# Designing a minibinder against a sigma factor 70 region 4 domain protein

The target was an RNA polymerase sigma factor 70 region 4 type 2 domain-containing protein.

Target sequence: MPLDKKRLKRYRGNKSRLKRIDQKITELCSREVEVVSGKVVGSSEDFPYIEVRTSVQMYDPEENDNLNKQIRRKEAERLALWKEVHEVEEYIENIPDPEIKEIFELSFVEGKKQQEIAEQLHIDRSYVSKKINSYLKDSHFSQK

Starting binder sequence: MSRKIIKRIKEEIRKEIRRIRQLAKQLEQVRGEGSPEGVRIKRQLMRAFRQLIQLMALLKEYRQ

A model of the two together, with the target as the first chain:
């Protein structure tokens, strides 16, 4: 999905939600309710020597299933937010023009209004809006 | 040329590997794996493994 102004505007909220989701998962993981045994093994091409085995003990299967479903849903939401946040950060970091990069950082990372950005950078307010919109439009068409 | 998001995913993978090693160490020091502390550590370890698996899948996605 191409990066657009809506995704940029959601960045600050998504970053805040990512932090809150991490706190919620930590809370869910620290509940003391179940004991069940299981084994887990993992590996990858980049990290081929990762081999860790463990047991998970759970006592009440139905209660444990509900808790685990909650945790897994939060983990999936966390992963989606993580991707959103870091794709925006990569987009802004890769902006080659330092002036445009600073405008994007002030607007979408720091959340400053266009008037505040104009005052800080000593430029017209309309210039801020035009540079944002023009860069987004040009980045879609400058693949040559 | 290299995408910074791939570098960040690899950094997160390394972080999870370190967390798994630390949790495994803590589990060895617990008197009984069935104790409240042992159960908590096992749950945290299982979560760290799931995170690692998700990050590895994500890394594959961005390499295509």
């Amino acid at each position: 999905m191409p990066l657009d102004k809506k995704r940029l505007k959601r960045y600050r909220g998504n970053k805040s939600r990512l932090k809150r989701i991490d706190q919620k998962i930590t809370e869910l993981c620290s509940r003391e309710v179940e004991v069940v045994s299981g084994k887990v093994v993992g590996s990858s091409e980049d990290f081929p020597y990762i081999e860790v085995r463990t047991s998970v003990q759970m006592y009440d299967p139905e209660e444990n299933d509900n808790l685990n479903k909650q945790i897994r849903r939060k983990e999936a939401e966390r992963l989606a937010l993580w991707k959103e946040v870091h794709e925006v950060e990569e987009y802004i970091e890769n902006i080659p023009d330092p002036e445009i990069k600073e405008i994007f950082e002030l607007s979408f990372v720091e959340g400053k209004k266009q008037q505040e950005i104009a005052e800080q950078l000593h430029i017209d307010r309309s210039y801020v809006s035009k540079k944002i919109n023009s860069y987004l439009k040009d980045s879609h068409f400058s693949q040559k | 040329m290299s995408r910074k998001i791939i570098k960040r995913i690899k950094e997160e993978i390394r972080k999870e590997i370190r967390r798994i090693r630390q949790l495994a160490k803590q589990l060895e020091q617990v008197r009984g794996e069935g104790s409240p502390e042992g159960v908590r550590i096992k749950r945290q370890l299982m979560r760290a493994f799931r995170q690692l698996i998700q990050l590895m899948a994500l890394l594959k996605e961005y390499r295509q």

All structures and binding outcomes described here were computed, not measured.

## The two binder helices

The first mutant changed binder Glu61 to Arg and Arg63 to His, both in the second helix. It was predicted to bind less favorably than the baseline, the best design so far, which here was the starting sequence. Neither could be placed reliably on the target, so contacts offered no explanation.

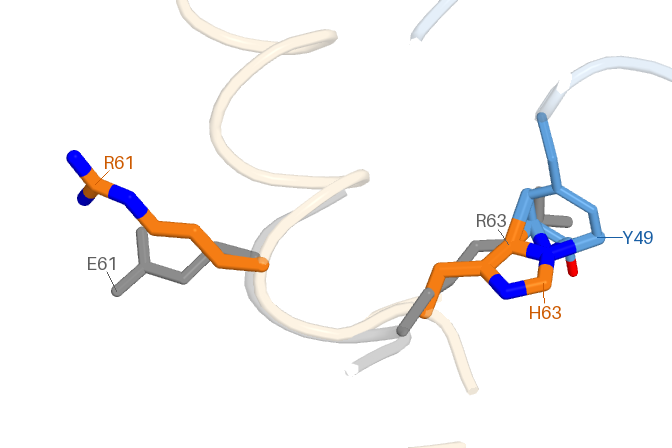
Glu61 to Arg and Arg63 to His near target Tyr49, with old side chains gray, new ones orange and target residues blue. Here and below, any dashes link polar atoms that lie close in one sampled model; some don't hold up in repeat predictions, and the text doesn't count them.

Glu12 to Ala in the first helix, with Leu52 to Gly in the second, likely disfavored complex formation. The binding position remained uncertain. Glycine tends to destabilize helices, but its effect was not separated from that of the alanine.

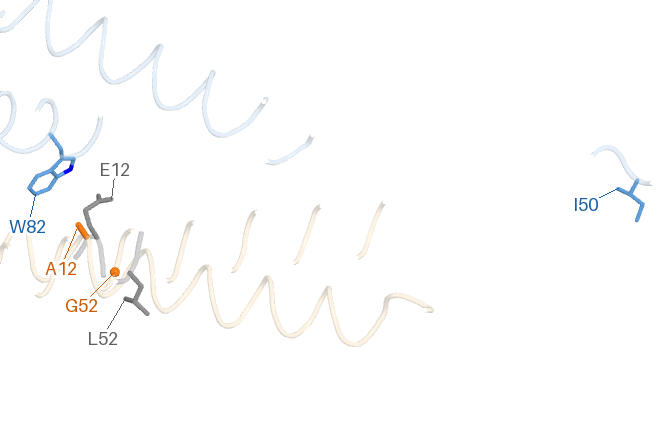
Glu12 to Ala and Leu52 to Gly, with target Ile50 and Trp82.

Ile9 to Met, in the first helix, was likely a setback. It exchanged a branched hydrophobic side chain for a more flexible one, with no dependable model of the complex before or after.

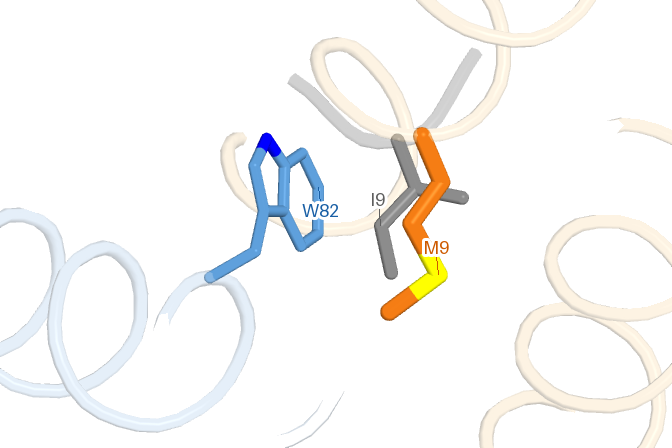
Ile9 to Met, with target Trp82.

After Arg21 to Ala in the first helix and Met56 to Glu in the second, predicted affinity was about level with the baseline. Neither new residue touched the target consistently, and the starting sequence was retained.

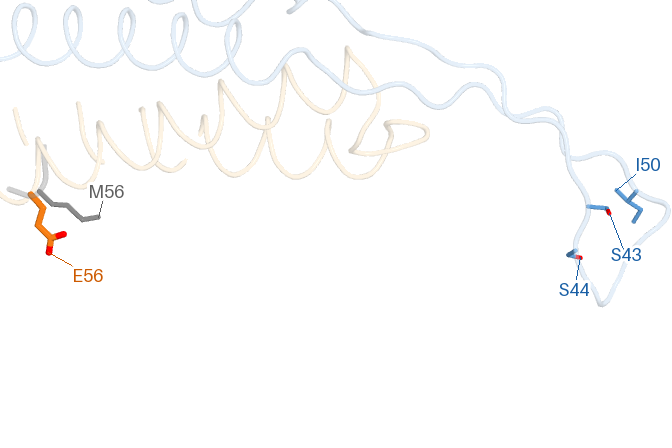
Met56 to Glu, with target Ser43, Ser44 and Ile50.

With Arg8 to Tyr in the first helix, the binder was expected to bind less favorably. An aromatic ring replaced a positive charge, but the placement was too uncertain to link the loss to a contact.

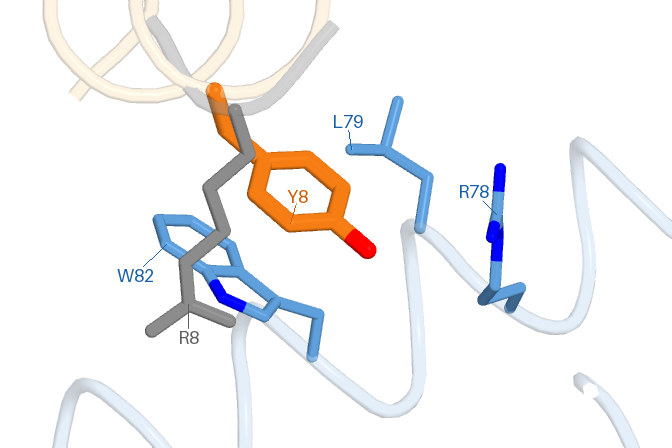
Arg8 to Tyr, with target Arg78, Leu79 and Trp82.

Ile13 to Leu in the first helix, with Leu58 to Lys in the second, was predicted to disfavor the complex. One substitution was conservative and the other put a charge on a hydrophobic site. No binding mode emerged to distinguish their effects.

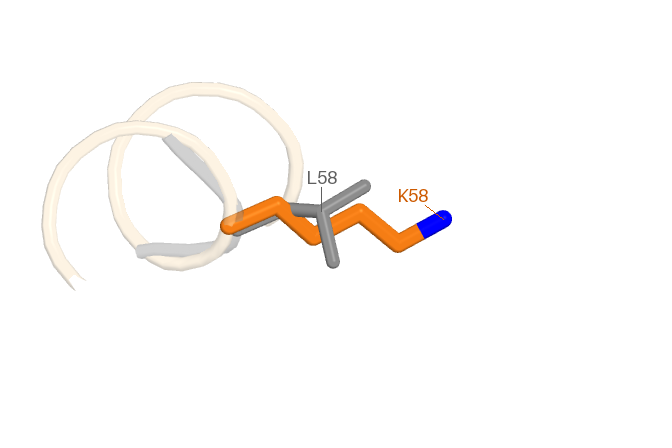
Leu58 to Lys, with no target residue close enough to draw.

## Along the second helix

Lys42 to Tyr likely made little difference. The aromatic side chain left the binder's position unresolved and was not carried forward.

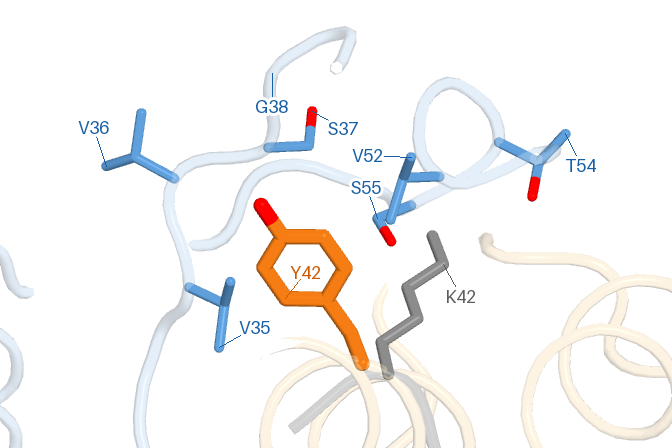
Lys42 to Tyr, with target residues including Val35, Val36 and Val52.

After Arg40 to Met, computed affinity fell below the baseline. The side chain stayed long but lost its charge, and no trustworthy contacts were available to interpret this.

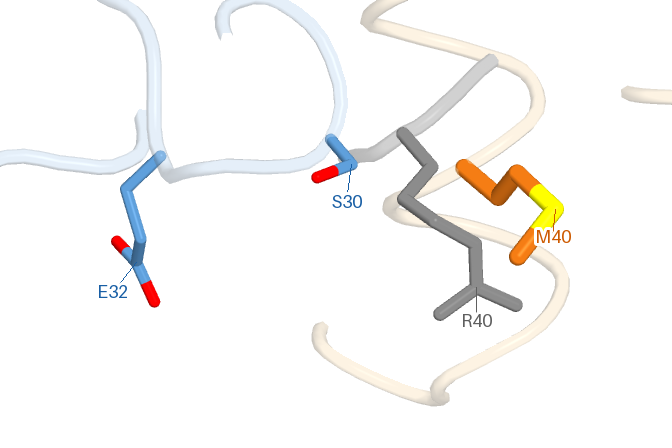
Arg40 to Met, with target Ser30 and Glu32.

The mutant combining Lys42 to His with Ile5 to Pro, in the first helix, was predicted to bind less favorably than the baseline. Proline lacks the amide hydrogen used in helical hydrogen bonding and may have disturbed the fold, though the complex was again poorly defined.

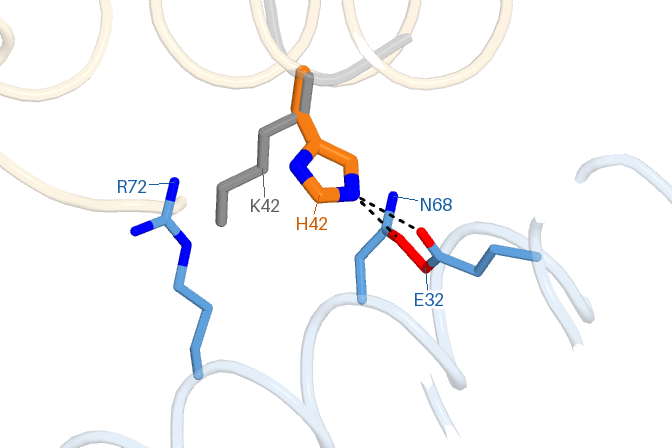
Lys42 to His, with target Glu32, Asn68 and Arg72.

Arg50 to Met, paired with Arg3 to Gln in the first helix, likely disfavored complex formation. Both substitutions removed positive charge, and no reliable interface showed which mattered.

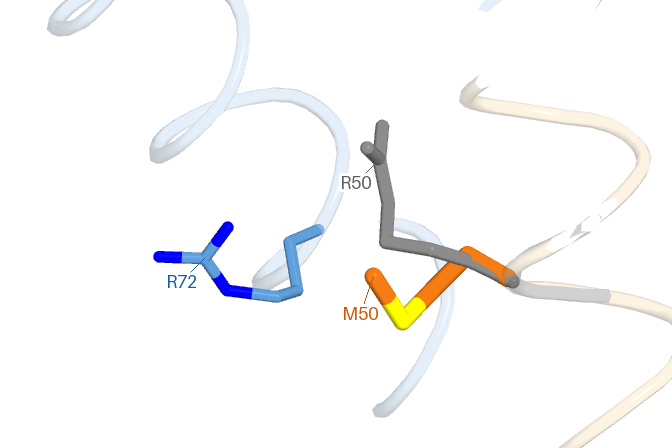
Arg50 to Met, with target Arg72.

Arg50 to Gln with Leu58 to Asp was likely a setback. Aspartate is charged and suits helices less well than leucine, but without a settled placement the cause stayed open.

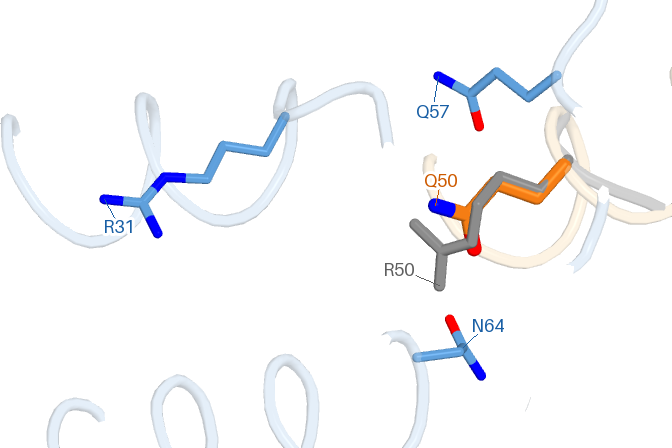
Arg50 to Gln, with target Arg31, Gln57 and Asn64.

After Gln54 to Thr, the binder showed a large gain in predicted affinity. Where the baseline had no well-defined position, this mutant did, with Thr54 resting against Leu79 in a target helix. Threonine's short, methyl-bearing side chain plausibly suited that hydrophobic surface better than glutamine's longer, polar one. This mutant became the baseline.

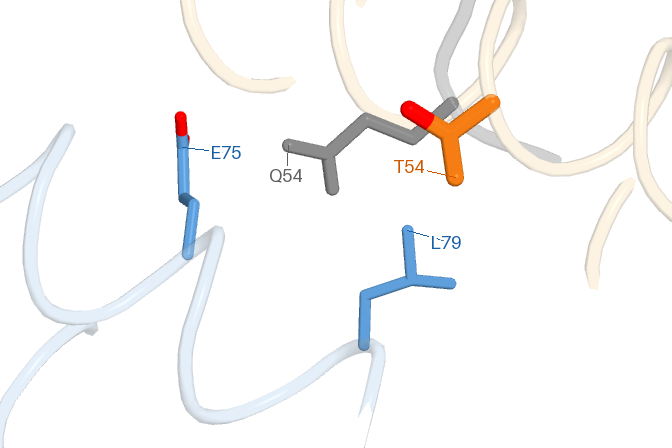
Gln54 to Thr, with target Glu75 and Leu79.

With Pro36 to Arg and Glu61 to Gln, at opposite ends of the helix, computed binding was less favorable than for the Thr54 baseline. Pro36 had lain against target Glu32 and Val35. Arginine kept the Glu32 contact and formed a salt bridge with target Glu34, but lost Val35. Glu61 had formed a salt bridge with target Lys83, which the neutral glutamine only grazed. Binder Arg8 also lost its hydrogen bond to target His86. The new charge pair apparently did not repay these losses, and neither substitution was kept.

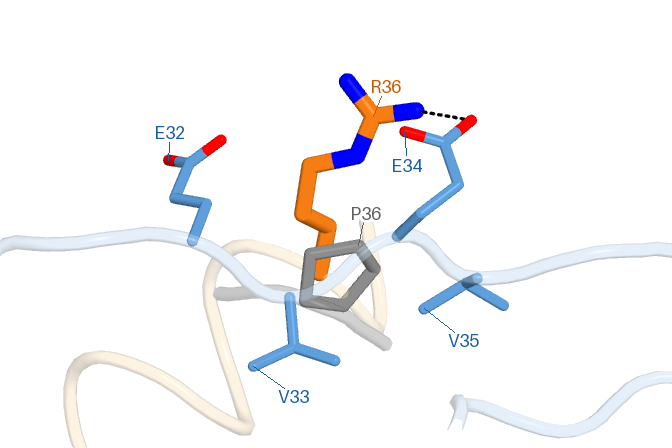
Pro36 to Arg, with target Glu32, Val33, Glu34 and Val35.

## The amino terminus and the central contact face

Met1 to Ser, in the binder's opening loop, likely left complex formation about unchanged. Methionine had made no lasting contact, whereas Ser1 made a backbone hydrogen bond with target Asn94. An exposed bond at a flexible terminus may be worth little, and the baseline stayed as it was.

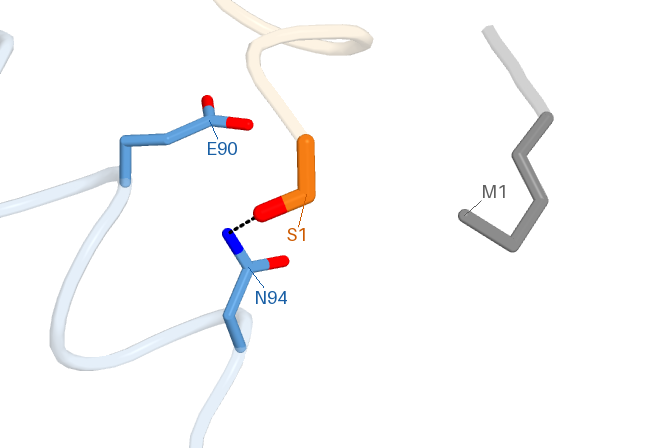
Met1 to Ser, with target Glu90 and Asn94.

Ser2 to Asn in the same loop, with Arg47 to Tyr in the second helix, was likely an improvement. Ser2 had no stable partner, and Asn2 merely brushed target Glu90. Arg47 had lain against target Ile25 and Cys29 and formed a salt bridge with Glu75, but also sat near the target's positively charged Arg78. Tyrosine gave up the salt bridge, removed the like-charge pairing and covered Ile25, Cys29 and Glu75. A neutral ring plausibly suited this partly hydrophobic patch with mixed charges, although neither substitution was tested alone.

Elsewhere, binder Glu12 came to rest on target Trp82, and binder Arg50 on target Glu75. Binder Arg8 lost its contacts with target Trp82, His86 and Glu89, which suggested that they were dispensable. Both substitutions joined Thr54 in the baseline.

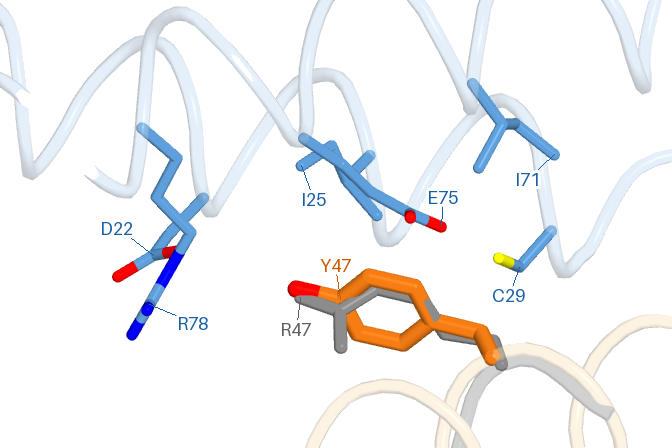
Arg47 to Tyr, with target residues including Ile25, Cys29, Glu75 and Arg78.

After Ile5 to Lys in the first helix and Pro36 to Arg in the second, predicted affinity dropped sharply. Ile5 had nestled against target Trp82 and His86, with a backbone hydrogen bond to Glu90, while Pro36 had met target Glu32 and Val35. The mutant no longer had a reliable position. Arg36 had been compatible with a defined complex earlier, so suspicion fell on placing lysine against an aromatic surface, though that substitution was not isolated.

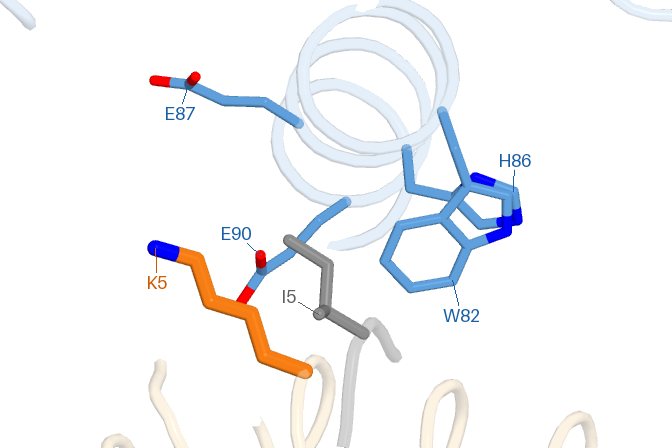
Ile5 to Lys, with target Trp82, His86, Glu87 and Glu90.

With Val39 to Ile and Tyr47 to Asp, both in the second helix, the binder was predicted to bind far less favorably than the baseline. Val39 had touched target Tyr59, and Tyr47 had covered target Ile25, Cys29 and Glu75. The binder shifted to a different placement in which neither new residue held a contact. Aspartate probably covered the hydrophobic patch poorly and repelled Glu75, but the larger isoleucine may also have contributed. Neither was kept.

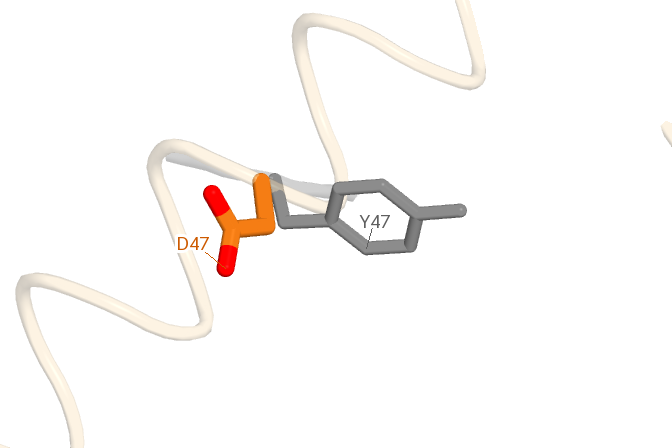
Tyr47 to Asp, with no target residue close enough to draw.

## The resulting complex

The best design carried Ser2 to Asn, Arg47 to Tyr and Gln54 to Thr. It was predicted to bind far better than the starting sequence, through a confidently modelled interface.

Final binder sequence: MNRKIIKRIKEEIRKEIRRIRQLAKQLEQVRGEGSPEGVRIKRQLMYAFRQLITLMALLKEYRQ

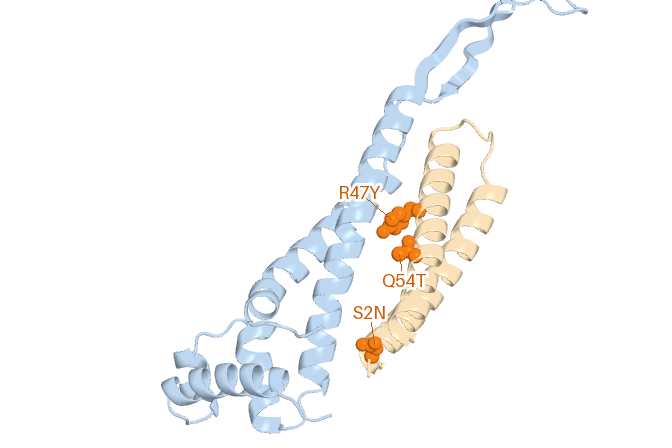
The final complex, with the target pale blue, the binder pale orange and the substituted side chains as orange spheres.

## What the target wants from a binder

The predictions favored hydrophobic coverage of the target helix bearing Leu79 and Trp82. The clearest evidence was for a compact threonine at binder position 54, against Leu79. In the final model, binder Leu58 extended this coverage over target Leu79, Trp82 and Lys83, while Ile5, Ile9 and Glu12 met Trp82 from the other binder helix. At binder position 47, a neutral aromatic ring appeared to suit target Ile25, Cys29 and Glu75. Binder Pro36 and Val39 supplied small nonpolar contacts with target Val35 and Tyr59, respectively.

Around these sites, the model favored complementary charges: binder Lys4 with target Glu93, Arg40 with Glu32, Arg50 with Glu75, and Glu61 with Lys83. Binder Arg43 hydrogen-bonded to target Asn64 and the backbone of Cys29 and Arg31, binder Gln44 to target Ser30, and binder Tyr62 to target Glu87. These roles were read mostly from the structure, not from isolated substitutions.

The predictions argued against charge at binder positions 5 and 58, aspartate at 47, arginine at 36, loss of charge at 40, 50 or 61, and new glycines or prolines within the helices. Most of these warnings came from paired substitutions or uncertain complexes, and so remained tentative.